A glutamate on a loop of the target reached toward the antibody and took hydrogen bonds from both CDR-H1 and CDR-H3. That target was a ChsH2 C-terminal OB-fold domain-containing protein, and the binder was an antibody Fv. Every complex here was modelled, so the structures and binding outcomes are predictions, not measurements.

The target sequence: METLLKPTLYTSEGALLGGRCTCGHVFFPMQGHGCEVCGRHGADLQPMALTGRGKLLSSTVVHLHADKARATPFTIGKIALTDGPVVRTLLVDPVQQIAPGTEMVTALVPVGTGDDGSAILDLRFKPEH

The starting Fv: VH: QVQLQESGPGLVKPSETLSLTCTVSGFSVTSSNLHWVRQAPGKGLEWLGVIDYNGNIFYNTPFTSRLTISVDTSKNQFSLKLSSVTAADTAVYYCARSNFSGDGHWGQGTLVTVSS VL: EIVLTQSPDFQSVTPKEKVTITCRASQSVIAFLHWYQQKPDQSPKLLIKHAYQLASGIPSRFSGSGSGTDFTLTINSLEAEDAATYYCQQALVYPWTFGQGTKLEIK

This is the structural model for those sequences.
């Protein structure tokens, strides 16, 4: 059986756990502290499943990282989600340069093994095709 | 017009392999998450597994050694094989589609009886 | 695995009355909970997605509420055709799990 590394941020289907304010603003991740557009809070902020799709705005290859346990290099992408929010997230290991504007989709990839031998999955974005 | 239709033999002998096919229309098998769910007579719903839009397959734990889910993109179909069946595998088998929007489209179901 | 427990298991109800069915999850599913209706010899039919969103073609007498671990399906004015078994389902994590079902009958 597989488990999710960050089960508060995404689903097994690769949907993102965002929120929507009654003012119409869509955000990620879900939080109840206050809408960054209008300032409403509490019941005015509701969980929303965000589509695991977006467009790549830019990417950066990280060659040096303070956490030496994380293998380098790795790629962080800035993704404009279809539902509106812009997120910065890991890309699937690049085998080629990915152009800005590329349609991106989520994928769950193995990133470790739990104490019981189960795979631990984490969310990445990759080109849709 | 999203439609899913299960097909396959309704009677399977114990120890043999149950094999079902789901034919879909109104969408491509590569554009959705595709599930198998079953329901024993008079019982609740049991999720068997999924092939997602990335081609990754996840099986429910009790079935990992016996269940195979596969897709045939040329026929717009996906399939289930369940090996070493017993009477406990008698159920109505459903194929179902899901997507990021939370849609849940189900086939009509097909009864498979495991009997000697 | 996330266990879903429905209440009640069975309810005999009078037309035009309000009916409430609850679903409790063993851990938070946030808002990733769906409600299905199943009539005898039919496949499940989606009623409510993501806790509160009415599925296409579903009458407005059906509504859903809740988040986290406690969820409610409400039928505000029961019709005879609503006699069925109702299931909740979580879609947060695989494996997908279903409640044990709630059977509604008409008095």
């Amino acid at each position: 059986m597989e488990t999710l590394l960050k089960p508060t941020l995404y689903t097994s289907e690769g949907a993102l756990l965002g929120g929507r304010c009654t003012c119409g603003h869509v955000f990620f991740p879900m939080q109840g502290h206050g809408c960054e557009v209008c300032g409403r809070h509490g019941a005015d902020l509701q969980p929303m499943a965000l589509t695991g799709r977006g467009k790549l705005l830019s990417s950066t290859v990280v060659h040096l990282h303070a956490d030496k346990a994380r293998a380098t290099p790795f790629t962080i992408g800035k993704i404009a989600l279809t539902d509106g929010p812009v997120v910065r997230t890991l890309l699937v290991d690049p085998v080629q340069q990915i152009a800005p504007g590329t349609e991106m989709v989520t994928a769950l990839v193995p990133v470790g093994t739990g104490d019981d031998g189960s795979a631990i999955l984490d969310l990445r974005f990759k080109p849709e095709h | 017009q999203v439609q899913l239709q299960e097909s396959g033999p309704g009677l399977v002998k114990p120890s043999e392999t149950l094999s079902l096919t789901c034919t879909v229309s109104g969408f491509s098998v590569t554009s959705s998450n595709l599930h198998w769910v079953r329901q024993a007579p008079g019982k609740g719903l049991e999720w068997l597994g999924v092939i997602d839009y990335n081609g990754n397959i996840f099986y429910n734990t009790p079935f990992t050694s016996r269940l195979t889910i596969s897709v045939d993109t040329s026929k717009n179909q996906f399939s289930l094989k369940l090996s070493s069946v017993t009477a406990a595998d008698t159920a109505v088998y459903y194929c179902a589609r899901s997507n990021f929007s939370g849609d849940g489209h189900w086939g009509q179901g097909t009864l498979v009886t495991v009997s000697s | 695995e996330i266990v879903l427990t429905q209440s009640p298991d069975f309810q005999s109800v009078t037309p035009k009355e309000k009916v409430t069915i609850t679903c409790r999850a063993s851990q938070s599913v946030i808002a990733f909970l769906h409600w299905y209706q199943q009539k005898p010899d039919q496949s499940p039919k989606l009623l409510i997605k993501h806790a509160y969103q009415l599925a296409s073609g579903i009458p407005s007498r059906f509504s859903g509420s809740g988040s986290g671990t406690d969820f409610t399906l409400t039928i505000n004015s029961l019709e005879a055709e609503d006699a069925a078994t109702y299931y909740c389902q979580q879609a947060l994590v695989y494996p997908w799990t279903f409640g044990q079902g709630t059977k509604l009958e008409i008095k």

Numbering runs sequentially along each chain, and antibody residues are marked heavy or light. The glutamate was target Glu13, held by heavy Asn33 and Ser98. Each variant was compared with the template, meaning the best design up to that point.

The first variant combined heavy p.Tyr53Ile with light p.Trp96Asn, and was far less likely to bind, by the model. In CDR-H2, the tyrosine had rested on target Val105 and hydrogen-bonded to Thr106, while the CDR-L3 tryptophan had only grazed target Glu13. The variant could not be placed reliably, so neither change could be singled out.

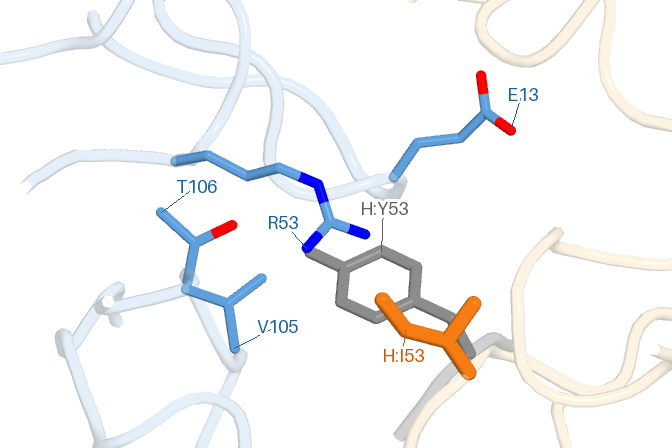
Heavy p.Tyr53Ile laid onto the template's pose near target Val105 and Thr106, with the old side chain gray, the new one orange and target residues blue. Here and below, any dashes link polar atoms that lie close in one sampled model; some don't hold up in repeat predictions, and the text doesn't count them.

With heavy p.Phe58Leu, predicted affinity was lower. The CDR-H2 phenylalanine had lain against target Glu2 and Leu121, and the smaller leucine reached only Glu2. Target Glu13 also traded its hydrogen bond with heavy Asn33 for one with light Trp96, so the cost may not have been purely local.

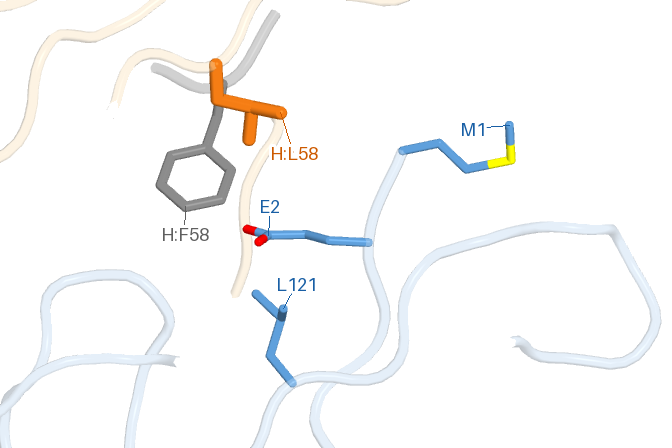
Heavy p.Phe58Leu beside target Met1, Glu2 and Leu121.

Next came heavy p.Phe100Pro and p.Ser101Glu in CDR-H3, and predicted affinity increased. Proline kept the phenylalanine's contacts with target Gly14, Ala15 and Thr51 but gave up Gly52 and Arg53. Where serine had made no lasting contact, glutamate met target Thr51 and formed a salt bridge with Arg53. Elsewhere, light Tyr94 and Trp96 gained hydrogen bonds to target Glu13. Charge pairing plausibly contributed, although neither change was tested alone. Both entered the template.

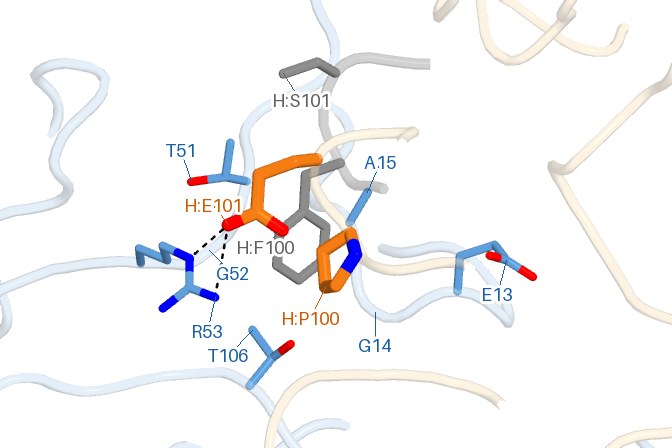
Heavy p.Phe100Pro and p.Ser101Glu with target Gly14, Ala15, Thr51 and Arg53.

Heavy p.Phe58His was expected to hurt badly. Histidine stayed against target Glu2 and even hydrogen-bonded to it, but lost Leu121. A polar ring seemed a poor substitute for a hydrophobic one here, despite the added bond.

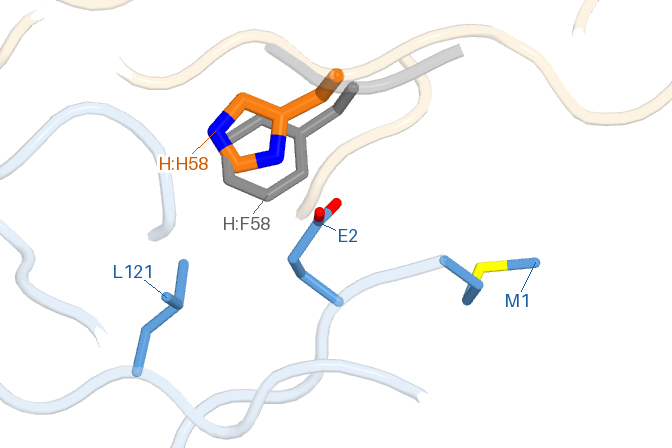
Heavy p.Phe58His near target Glu2 and Leu121.

Pairing heavy p.Tyr59Gly with light p.Tyr94Arg made predicted affinity much lower. Heavy position 59 only brushed target Met1, before and after. Light Tyr94 had covered target Ser12 and Glu13, whereas arginine held on to Ser12 but left Glu13 for Glu2. Losing the tyrosine's grip on Glu13 was a likely cause, though glycine might also have loosened CDR-H2.

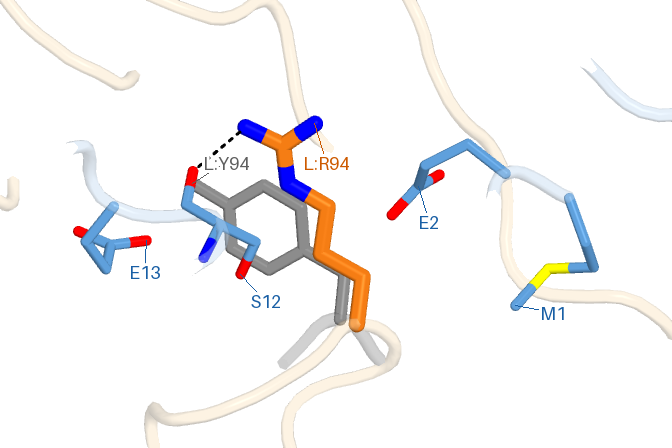
Light p.Tyr94Arg with target Glu2, Ser12 and Glu13.

Heavy p.Phe58Leu then returned on the newer template, and predicted affinity was essentially unchanged. Leucine again lost target Leu121, but this time it touched Met1 as well as Glu2. That hydrophobic contact may have made up the difference. The template kept its phenylalanine.

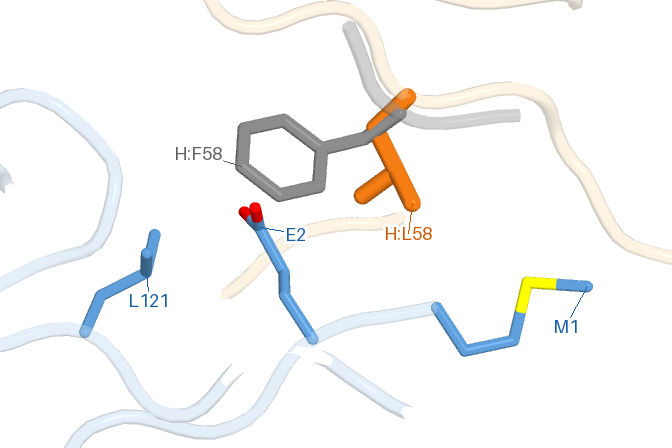
Heavy p.Phe58Leu among target Met1, Glu2 and Leu121.

A variant carrying heavy p.Ser31Gly and p.Ser98Thr was less likely to bind, by the model. Heavy position 31 had no stable partner in either form, and threonine preserved the hydrogen bond from heavy position 98 to target Glu13. Light Tyr94 and Trp96, however, lost theirs. The extra methyl group may have disturbed the fit around the glutamate, although an effect of the glycine could not be excluded.

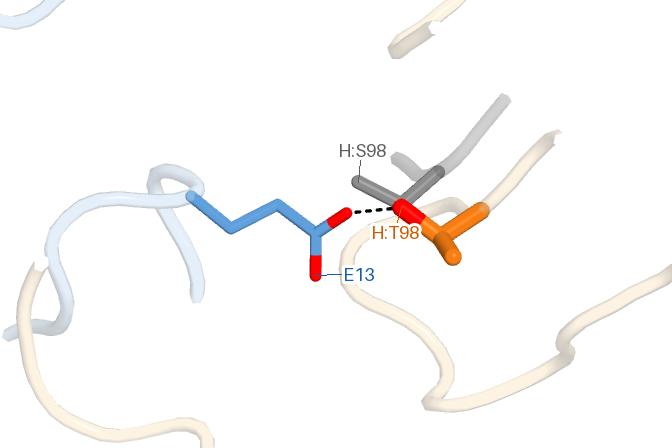
Heavy p.Ser98Thr next to target Glu13.

Predicted affinity decreased with heavy p.Tyr53Lys plus p.Phe58Tyr. The new tyrosine sat on target Glu2 and Leu121 just as phenylalanine had. Lysine, by contrast, gave up the hydrogen bonds to target Thr106 and scarcely reached the surface, and light Trp96 lost its bond to target Glu13. The contacts pointed toward the lysine, without clearing the added hydroxyl.

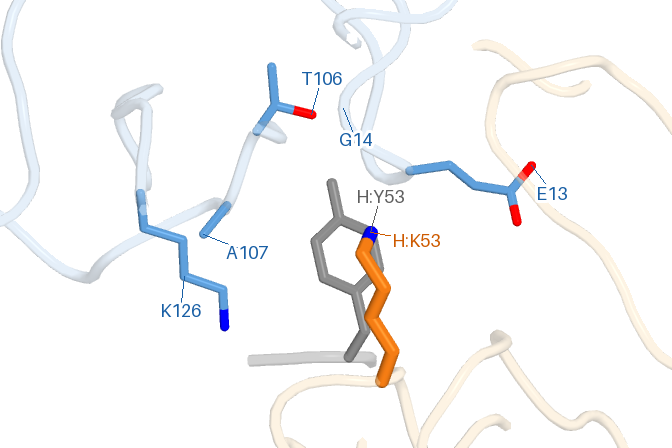
Heavy p.Tyr53Lys near target Glu13, Thr106 and Lys126.

On its own, light p.Tyr94Thr left the antibody far less likely to bind, by the model. Threonine hydrogen-bonded to target Glu2 but abandoned the tyrosine's partners, Ser12 and Glu13, and light Trp96 lost its bond to Glu13 too. As with arginine, contact with Glu2 apparently could not replace a hold on Glu13.

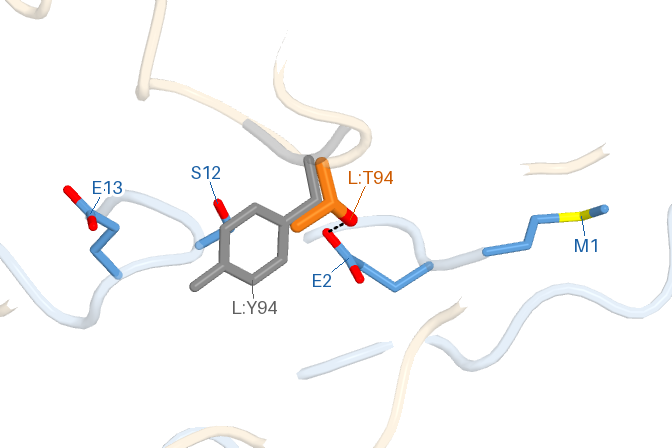
Light p.Tyr94Thr with target Glu2, Ser12 and Glu13.

In the same loop, light p.Trp96His was expected to hurt. Tryptophan had donated a hydrogen bond to target Glu13, while histidine merely leaned against it, and the bond from light Tyr94 to that glutamate also disappeared. The larger indole probably placed its NH where the smaller ring could not.

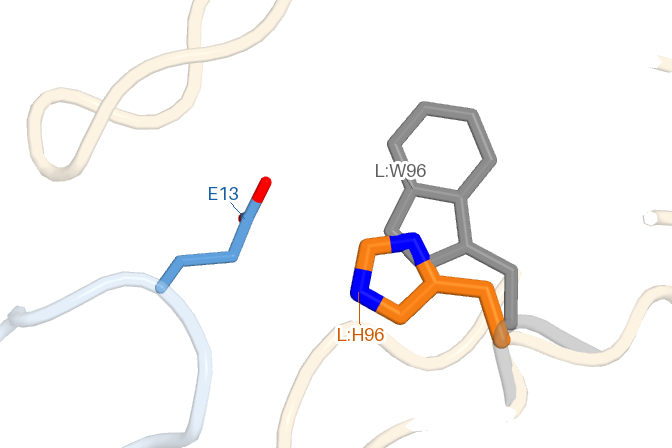
Light p.Trp96His beside target Glu13.

Over in CDR-L1, light p.Phe32Val gave higher predicted affinity. Phenylalanine had spanned target Thr11, Leu17 and Ala49, and valine retained only Thr11. Heavy Glu101 also lost its packing against target Arg53, though the salt bridge survived. These losses did not explain the improvement. Valine was carried into the template.

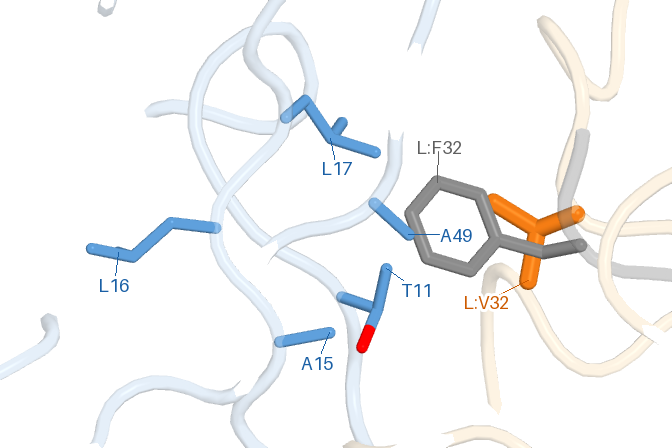
Light p.Phe32Val facing target Thr11, Leu17 and Ala49.

After light p.Val93Asn, predicted affinity decreased. Both side chains only skimmed target Leu4 and Ser12, but light Trp96 came away from target Glu13. The effect therefore looked indirect, perhaps a shift in the shape of CDR-L3.

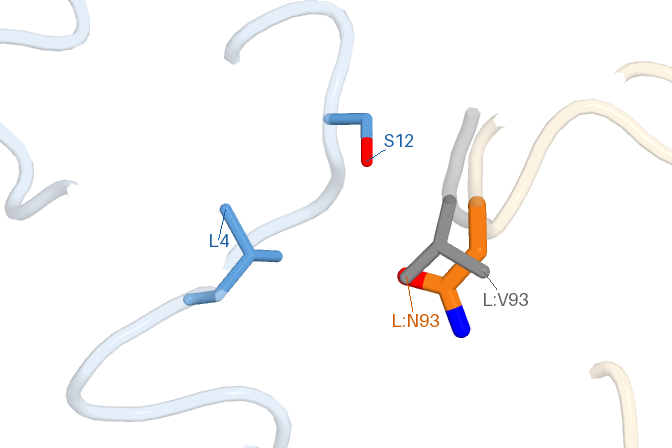
Light p.Val93Asn near target Leu4 and Ser12.

Light p.Ile30Tyr was expected to help. Isoleucine had touched target Pro47, and tyrosine settled on Leu17 instead, a natural partner for an aromatic ring. Light Tyr52 gained packing and a hydrogen bond with target Arg20, while heavy Asn54 moved its bond from the backbone of target Thr106 to that of Leu108. The benefit may have come partly from this wider adjustment. This variant became the template.

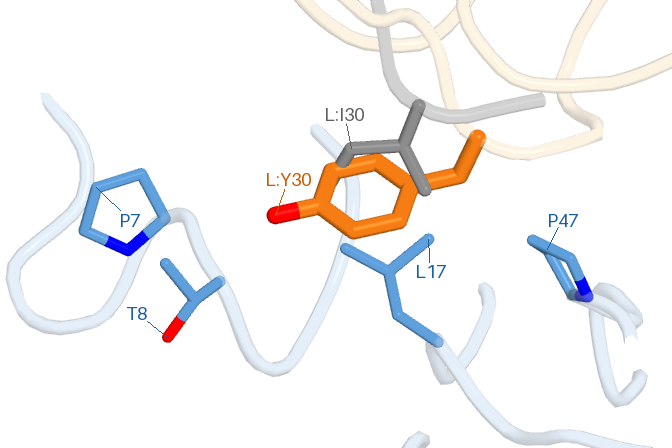
Light p.Ile30Tyr with target Leu17 and Pro47.

Heavy p.Tyr53Met together with light p.Val32Asn left predicted affinity about level. Methionine lost the hydrogen bonds to target Thr106, and asparagine made only glancing contact with target Thr11. Heavy Asn54 lost its bond to target Lys126, but heavy Asn33 gained bonds to the backbone and side chain of target Glu13, possibly compensating. Neither change was kept.

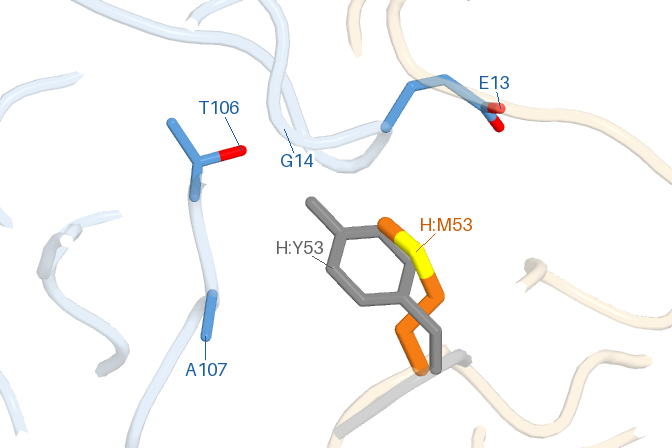
Heavy p.Tyr53Met near target Glu13 and Thr106.

The best design overall thus carried heavy p.Phe100Pro and p.Ser101Glu with light p.Ile30Tyr and p.Phe32Val. Its interface was modelled with confidence, and its predicted affinity was far higher than that of the starting Fv.

Its sequence: VH: QVQLQESGPGLVKPSETLSLTCTVSGFSVTSSNLHWVRQAPGKGLEWLGVIDYNGNIFYNTPFTSRLTISVDTSKNQFSLKLSSVTAADTAVYYCARSNPEGDGHWGQGTLVTVSS VL: EIVLTQSPDFQSVTPKEKVTITCRASQSVYAVLHWYQQKPDQSPKLLIKHAYQLASGIPSRFSGSGSGTDFTLTINSLEAEDAATYYCQQALVYPWTFGQGTKLEIK

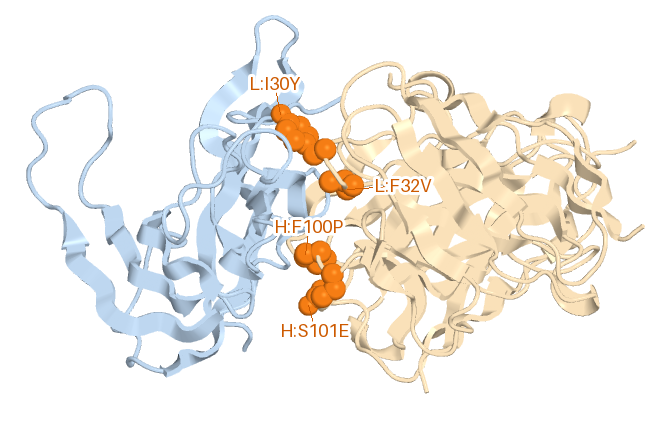
The whole final complex, with the target pale blue, the binder pale orange and side chains that differ from the start as orange spheres.

So what did this target want from a binder? Above all, the predictions favored surrounding target Glu13 with well-placed hydrogen-bond donors: tyrosine at light 94, tryptophan at light 96 and a small serine at heavy 98. They favored proline and glutamate together at heavy 100 and 101, with the acid facing target Arg53. In CDR-L1, they preferred tyrosine at light 30 against target Leu17 and a compact valine at light 32.

Heavy 58 fared best when hydrophobic, with phenylalanine more dependable than leucine. Tyrosine at heavy 53 suited target Thr106, although one variant did without it at no clear predicted cost. The things to avoid, by the model, were histidine at heavy 58, trading Glu13 for Glu2 on the target, and nearby changes that pulled the CDR-L3 aromatics away from Glu13.